# Minibinder design against a DUF676 domain-containing protein

Target, a DUF676 domain-containing protein from Mesangiospermae: MSESNEDKTSGDFREMGLRLAQEVIAFLKKKMDKATRHGVLGDIKLSFVGHSIGNVIIRTALAESIMEPYLRYLYSYVSISGPHLGYLYSSNSLFNSGLWLLKKFKGTRCIHQLTLTDDPDIQNTFFYKLCKQKTLQHFKNIILLSSPQDGYVPYHSARIDMCQAASGDHSKKGKIFLEMLNDCLDQIRPASPDHRAFLRCDVNFDTSSYGKNLNTFIGRAAHIEFLESELLGPVFPAVSETQICSEIEDRETRDAAGGVLKRRPVADGESDSVD

Starting binder, 66 residues: MKKRKKIRVTITIEVEISDDPDGDSDSRRKLRKRIRKAARLVIRIVAKMAGRVPDVRLRPPFKLEV

Predicted structure:
């Protein structure tokens, strides 16, 4: 891994994404080996929760060639304030995130990647190319959480949505933004016969009564790494800003855990079939 | 602490679904069920985040179906 020194001080999404992909594969192999030794047969459901830039790391990991054999296992993706369209149209969010990133990482590589300034040709930039990679379309459930009070990640970027500044921008920058937006939406919007669940979730804090912006939202999201649910499955220990959850459904484990008693279930949790 | 009063947190969920001309009611039922699970997960995530903000209480959730 390119961060071979004692701490992860150099911020490069390519390197962080590759490292995450390697960790996911190692985890899956270990879990599948354990299931095989215990005679467990079942479908793998691999889910991710990303917080802020962790979402870019997840998407980068999923684009790695070594991840290709595992993409069919993808089940749920939860994005908490992810800058999915970078920082092309928000100076306030860029300033706040830039200061935070400079404290977290040595160097400015990730800032240039997030602003599409890591190459003189914007079409050669990391982020432009990342949006072309077919990654998120493999999830059955995609959940985007965002807040208009988030001072670190642009609202439109977290929602994967158009913004007013871009809608009137006929320059190359505006055309590139629209291309990135459509590349992402083509992956996440449901299409027949794929029954993908796509949810955009706005969390609106009444800041007039409390005086806080969503800066604490980002920090608190890192604290929820132990979140489990029927949609995500058990959490395995993860490095900061990402959460990896996996489940191999086992008839015995399923019967014990939730009163779901279908012995030959279809994947996707068909066993509870009713509301 | 009464000074750390409850704040209002509003969660709005937009759901996108595709038309399925096959008319497979079982697939639509499974999709609705996953959407409900996703909405419940969102509420839990927001509750955990709000629980780390001092003196915050969530109002009872909206109904999942319209």
């Amino acid at each position: 891994m390119s961060e071979s020194n004692e701490d992860k001080t150099s911020g490069d999404f390519r390197e962080m994404g590759l490292r995450l992909a390697q960790e996911v594969i190692a985890f899956l192999k270990k879990k599948m080996d354990k299931a095989t030794r215990h005679g467990v047969l079942g479908d793998i459901k691999l889910s991710f929760v990303g917080h802020s830039i962790g979402n870019v790391i997840i998407r980068t990991a999923l684009a790695e060639s070594i991840m290709e054999p595992y993409l069919r296992y993808l089940y749920s993706y939860v994005s908490i304030s992810g800058p999915h369209l970078g920082y092309l149209y928000s100076s306030n969010s860029l300033f706040n995130s830039g200061l935070w990133l400079l404290k977290k990482f040595k160097g400015t590589r990730c800032i240039h990647q997030l602003t599409l300034t890591d190459d003189p040709d914007i079409q050669n930039t990391f982020f432009y190319k990342l949006c072309k990679q077919k990654t998120l379309q493999h999830f059955k459930n995609i959940i985007l959480l965002s807040s208009p009070q988030d001072g670190y990640v642009p609202y439109h970027s977290a929602r994967i949505d158009m913004c007013q500044a871009a809608s009137g921008d006929h320059s190359k920058k505006g055309k590139i933004f629209l291309e990135m937006l459509n590349d992402c939406l083509d992956q996440i919007r449901p299409a027949s016969p794929d029954h993908r669940a796509f949810l955009r979730c706005d969390v609106n804090f009444d800041t007039s009564s409390y005086g806080k912006n969503l800066n604490t939202f980002i920090g608190r999201a890192a604290h929820i790494e132990f979140l489990e649910s029927e949609l995500l499955g058990p959490v395995f220990p993860a490095v900061s800003e990402t959460q990896i959850c996996s489940e191999i459904e086992d008839r015995e484990t399923r019967d014990a855990a939730g009163g779901v008693l279908k012995r030959r279930p279809v994947a996707d949790g068909e066993s509870d079939s009713v509301d | 602490m009464k000074k750390r009063k409850k704040i209002r947190v509003t969660i709005t969920i937009e759901v996108e679904i595709s038309d399925d001309p096959d008319g497979d009611s079982d697939s639509r039922r499974k999709l609705r069920k996953r959407i409900r699970k996703a909405a419940r997960l969102v509420i839990r995530i927001v509750a955990k985040m709000a629980g780390r903000v001092p003196d915050v209480r969530l109002r009872p959730p909206f109904k999942l179906e319209v």

The site centers on an exposed target strand around Phe198 to Phe205, which pairs with the binder's first strand through backbone hydrogen bonds. The binder's helix lies alongside, over target Ile143, Leu145 and Leu199, and extends toward Phe217 and the loop from Ile224 to Leu232. All structures and binding effects here are computed, and none is measured. Each mutant is built on the best design so far, the incumbent, and compared with it. Mutations always refer to the binder.

1. Given E16K+D26H+L31Y, the model expects greatly diminished binding. Binder Glu16, just past the strand, forms salt bridges with target Arg189 and Arg200. Lysine keeps the backbone bond to Phe198 but loses both bridges and puts a positive charge near Arg200, a likely liability. In the helix, Tyr31 adds contacts with target His195 and Arg196, while position 26 stays off the interface.

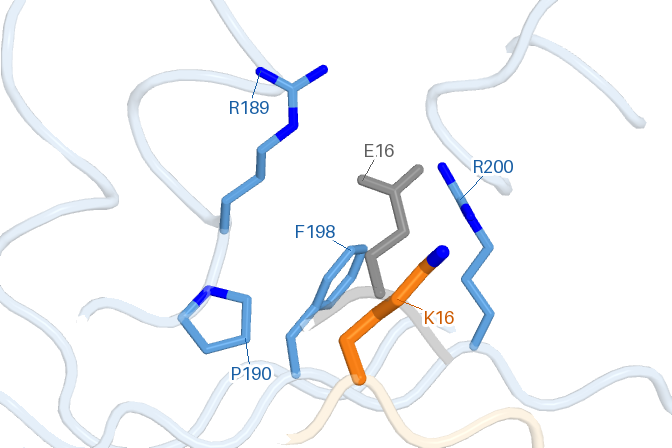
E16K near target Arg189, Phe198 and Arg200, with the old side chain gray, the new one orange and target residues blue. In every panel, a dashed line is a polar contact in that particular model; only those that persist from model to model count as bonds in the text.

2. The binder is changed by K33A+R52L, and the prediction is essentially no net effect on binding. Helix position 33 has no lasting contact either way. In the loop after the helix, Leu52 trades arginine's backbone hydrogen bond to target Arg220 and contact with His223 for packing against Arg220 and Ile224. Neither original side chain seems essential, but the starting design remains the incumbent.

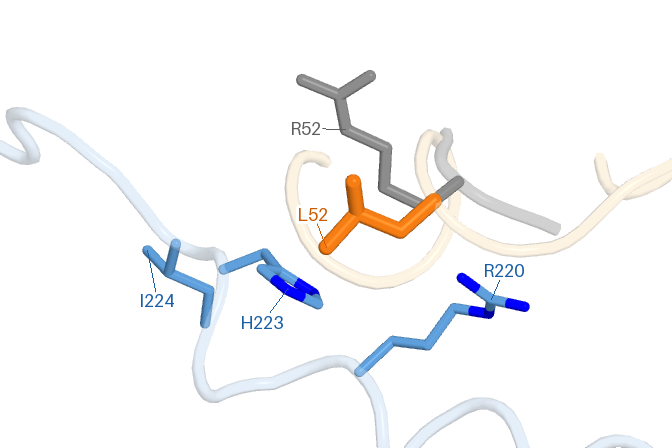
R52L with target Arg220, His223 and Ile224.

3. With E14Y+S18L+V53Y present, the binder's hold is predicted to loosen. On the strand, Tyr14 keeps the backbone bond to target Arg200 but gives up both a salt bridge to Arg159 and an unfavorable approach to Asp202. Among the loop residues, Leu18 touches what serine did, and Tyr53 reaches target Thr216 and Phe217. The pose shifts and the helix loses some contacts with target Leu145, Leu227 and Glu228, which may outweigh the gains.

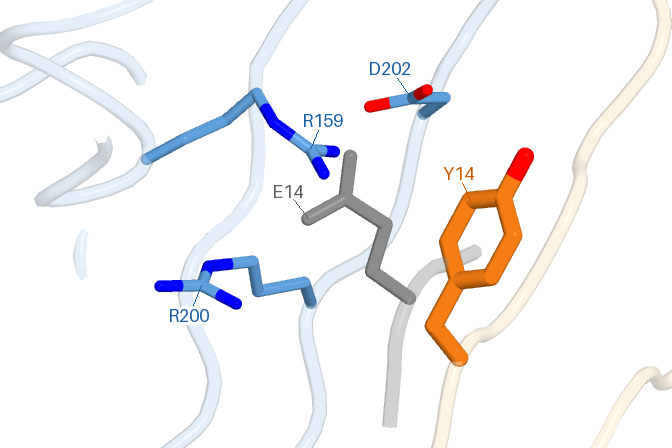
E14Y with target Arg159, Arg200 and Asp202.

4. The R8H+S27H+A38I mutant is expected to bind more weakly than the incumbent. His8 preserves the backbone bond to target Asp206, and His27 adds a hydrogen bond to His195. Mid-helix, Ile38 extends alanine's contacts with target Ile143 and Leu199 to Asn141 and Leu231. However, the pose shifts, and binder Arg44, Ile45 and Arg52 lose interactions. Isoleucine's branching near the backbone may fit poorly here, though the other mutations could be responsible.

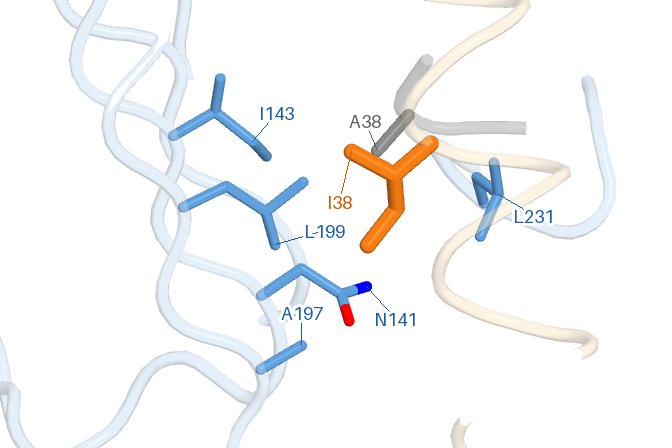
A38I among target Asn141, Ile143, Leu199 and Leu231.

5. Per the model, binding after E16K+K33Y moves downward. Tyr33 gives a previously idle helix position a hydrogen bond and packing with target Glu230. Lys16 again replaces the salt bridges to Arg189 and Arg200 with like-charge proximity. Two setbacks sharing this charge reversal suggest that the arginines favor an acidic partner.

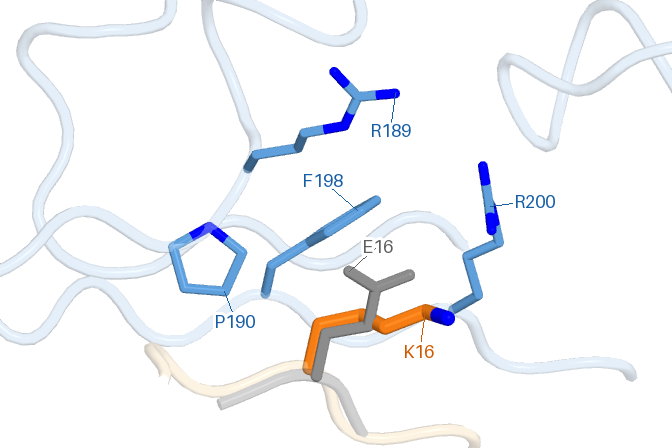
E16K beside target Arg189, Pro190, Phe198 and Arg200.

6. Given I7E+I11F+L31M, predicted binding is diminished. Position 7, just before the strand, only grazes the target with either residue. Phe11 gains contact with target Cys201 and Val203, and Met31 reaches beyond Ala197 to Asp194 and Arg196. Meanwhile, binder Glu16 loses its bridge to Arg200 and Arg52 separates from Arg220. The added bulk may disturb interactions elsewhere.

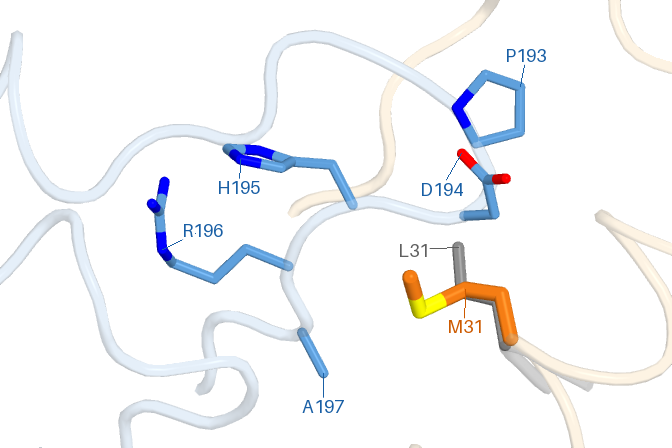
L31M beside target Asp194, Arg196 and Ala197.

7. The binder receives T10M+L41Q, and what follows in the model is impaired binding. Met10 retains the strand's backbone bond to target Asn204. In the helix, Leu41 rests against target Leu227 and Leu232, whereas Gln41 finds no stable partner. The pose shifts and binder Ile45 also leaves Leu227. A polar amide is probably a poor match for this greasy patch.

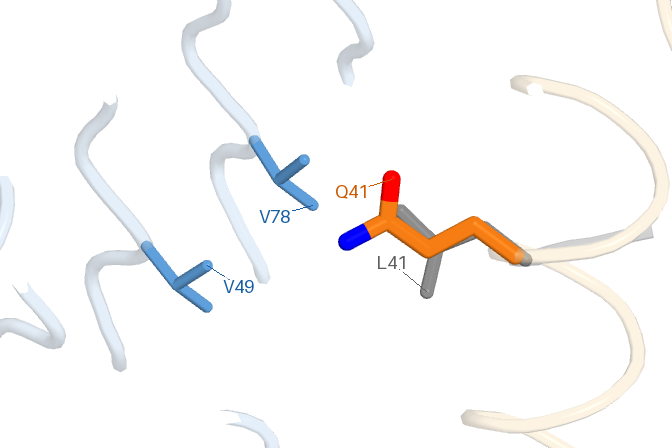
L41Q, with the old binder laid onto the new pose and target Val49 and Val78 drawn.

8. With P21T+L41H in place, the predicted hold loosens sharply. Loop position 21 is clear of the target before and after. His41, like glutamine, loses the contacts with target Leu227 and Leu232, and the shifted helix gives up others with Leu145 and Leu199. Both polar replacements point to Leu41 as a hydrophobic anchor.

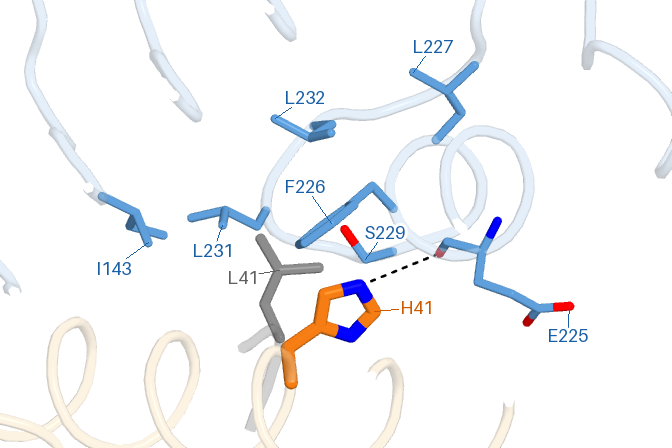
L41H with target Phe226, Leu227, Leu231 and Leu232.

9. The A38L+A50T mutant is predicted to bind more strongly and becomes the incumbent. Leu38 keeps target Ile143 and Leu199 and adds Asn141, while Thr50, at the helix end, meets Phe205, which alanine does not engage. As the pose adjusts, binder Ile11 gains Cys201 and Val203 and Val42 gains Ile143, although some other helix contacts lapse. Leucine suits a helix better than isoleucine and may fill this space more comfortably, but either mutation could supply the benefit.

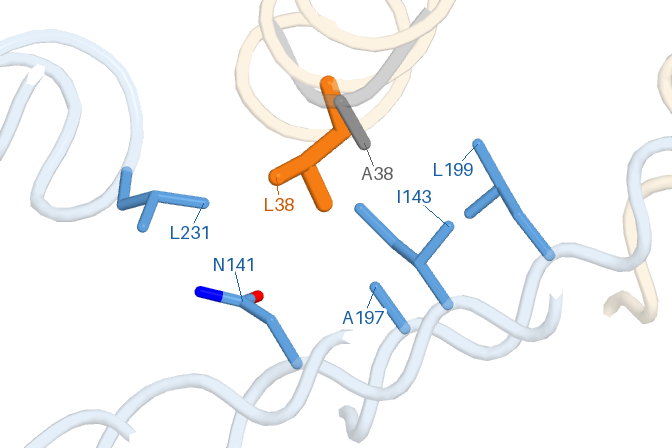
A38L among target Asn141, Ile143 and Leu199.

10. After T10A+I11F+I35G, modelled binding falls below the incumbent's. The binder adopts a different pose: position 10 loses its backbone bond to target Asn204, and Phe11 meets Phe217 in place of isoleucine's Cys201 and Val203. Position 35 is marginal to the interface with either residue, but glycine may destabilize the helix.

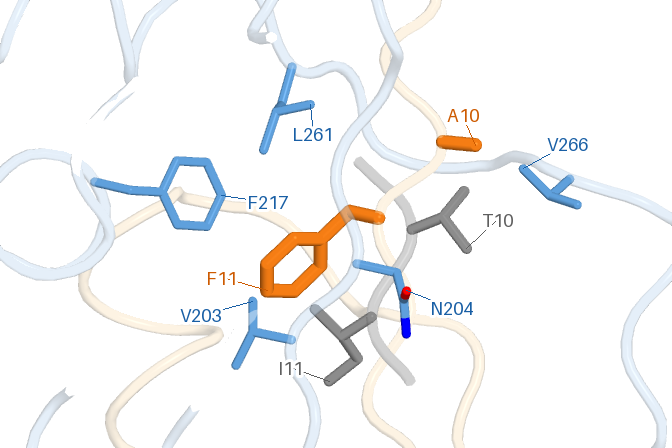
I11F and T10A, with the old binder laid onto the new pose, near target Val203, Asn204 and Phe217.

11. Given T10A+I11F+K37R, the model expects much weaker binding. This time Ala10 keeps the bond to target Asn204, and Phe11 stays with Cys201 and Val203. Helix position 37 has no persistent contact before or after. The pose shifts and binder Met49 loses Ile224, which hardly explains so large a drop. Still, all three mutants carrying Phe11 fare worse, hinting that the ring is too bulky.

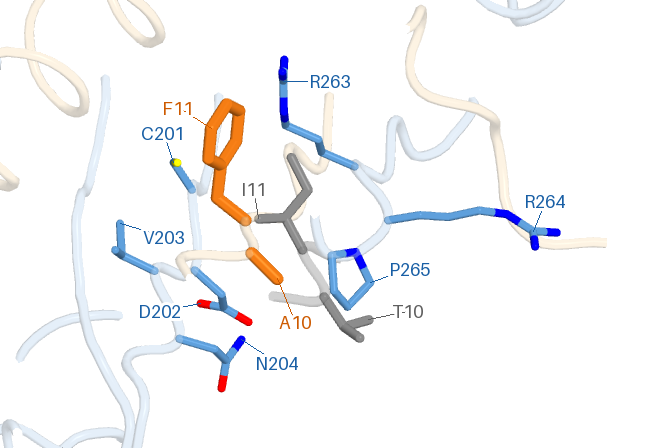
I11F and T10A along target Cys201 to Asn204.

12. The mutations are I13M+M49N, and the computed consequence is impaired binding. On the strand, Met13 keeps target Cys201 but loses Leu199. Near the helix end, Met49 nestles among target Ile80, Phe217, Ala221 and Ile224, while Asn49 merely brushes His51. The short, polar side chain presumably cannot fill that hydrophobic pocket. Binder Ile11 also loses its packing as the pose moves.

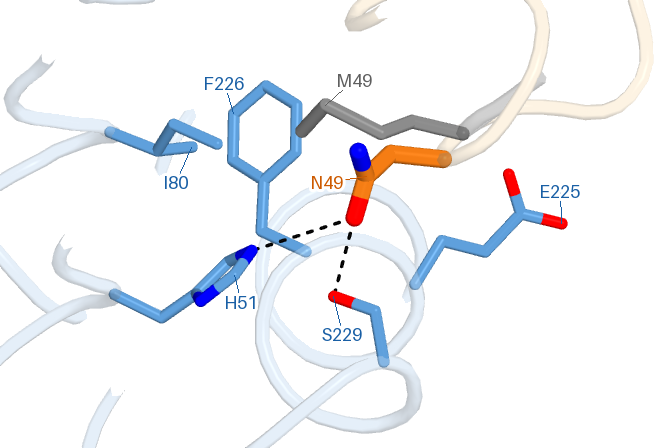
M49N, with the old binder laid onto the new pose, near target His51, Ile80 and Phe226.

13. With I7E+I35G+R52L present, the hold is expected to loosen greatly. Glu7 retains little of isoleucine's contact with target Asn213, Gly35 loses a faint touch on Ala197, and position 52 is now unengaged with either residue. Binder Glu16, Leu38 and Met49 lose Arg200, Ile143 and Ile224, respectively. A helix weakened by glycine could account for this, although the direct contacts do not establish it.

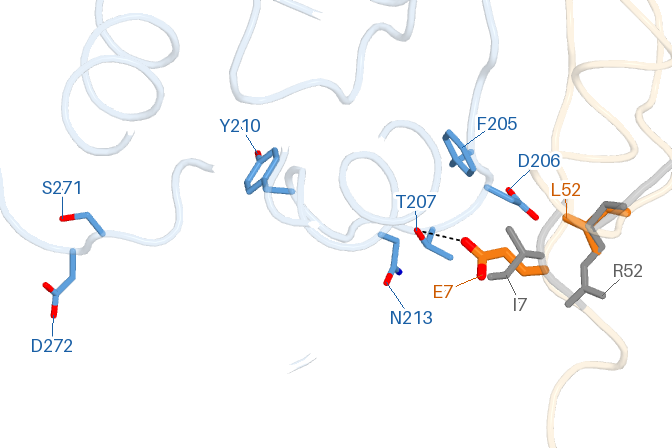
I7E and R52L, with target Phe205, Thr207, Tyr210 and Asn213 drawn.

14. The E14T+S25P+S27Q mutant shows stronger predicted binding and becomes the incumbent. Thr14 keeps the backbone bond to target Arg200, giving up the Arg159 salt bridge while removing a negative charge near Asp202. Tyrosine makes the same trade in mutant 3, so charge relief alone is a doubtful explanation; threonine's preference for strands may help. Gln27 leans more firmly on target His195, and Pro25, without target contact, may steady the start of the helix. Their separate contributions are unknown.

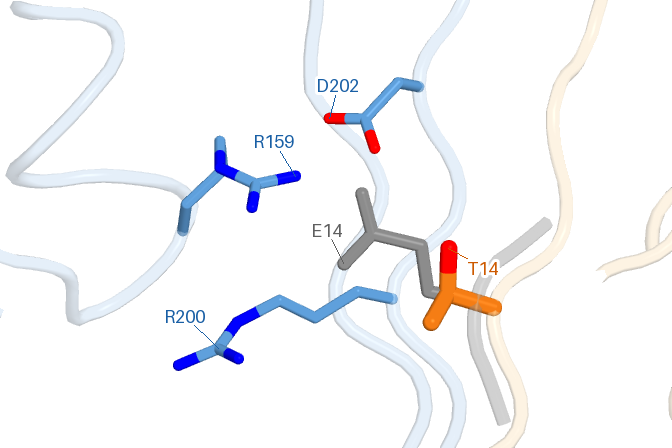
E14T with target Arg159, Arg200 and Asp202.

15. Per the model, binding after T14P+I17L+T50I moves steeply downward. Proline has no amide hydrogen, and position 14 loses its backbone bond to target Arg200. Binder Glu16 also comes away from Phe198, suggesting that this end of the strand unzips. Loop residue Leu17 loses a slight contact with Pro190, while Ile50 keeps Phe205 but lacks Thr50's backbone hydrogen bond to Arg220.

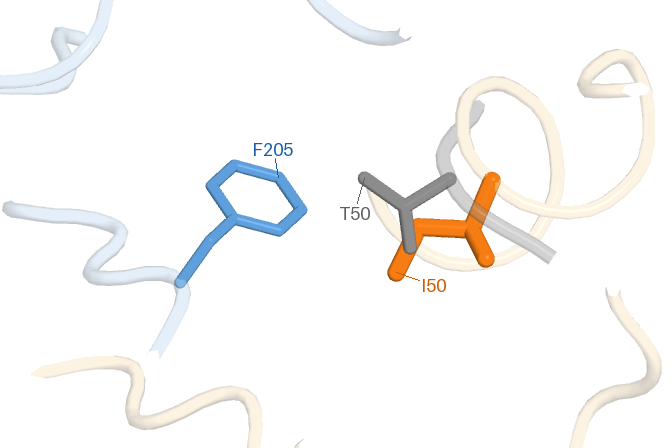
T50I, with the old binder laid onto the new pose, beside target Phe205.

The best design overall is mutant 14, which carries E14T+S25P+S27Q+A38L+A50T relative to the start. It is predicted to bind better than the starting design, and its interface is modelled with confidence.

Final binder: MKKRKKIRVTITITVEISDDPDGDPDQRRKLRKRIRKLARLVIRIVAKMTGRVPDVRLRPPFKLEV

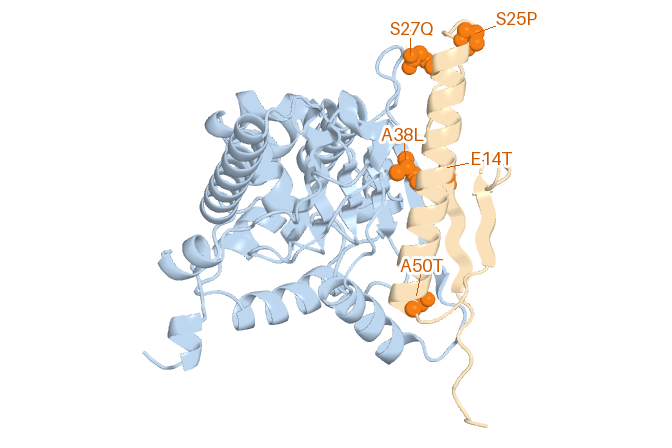
The final complex, with the target pale blue, the binder pale orange and side chains that differ from the start as orange spheres.

The predictions favor an unbroken strand pairing, with binder positions 8, 10, 12, 14 and 16 bonded to the backbone of target Asp206, Asn204, Asp202, Arg200 and Phe198. Between them, binder Val9, Ile11 and Ile13 supply moderately sized hydrophobic side chains. Threonine suits position 14, and an acid at 16 complements target Arg200.

Along the binder's helix, the favored face is hydrophobic: Leu38 against target Ile143 and Leu199, Leu41 against Leu232, and Met49 among Phe217, Ala221 and Ile224, supported by Val42, Ile45 and Val46. Thr50 beside target Phe205 and Gln27 beside His195 finish the two ends.

The predictions disfavor designs with lysine at 16, proline within the paired strand, polar residues at 41 or 49, phenylalanine at 11, or glycine at 35. Because every mutant combines mutations, each of these preferences is an inference.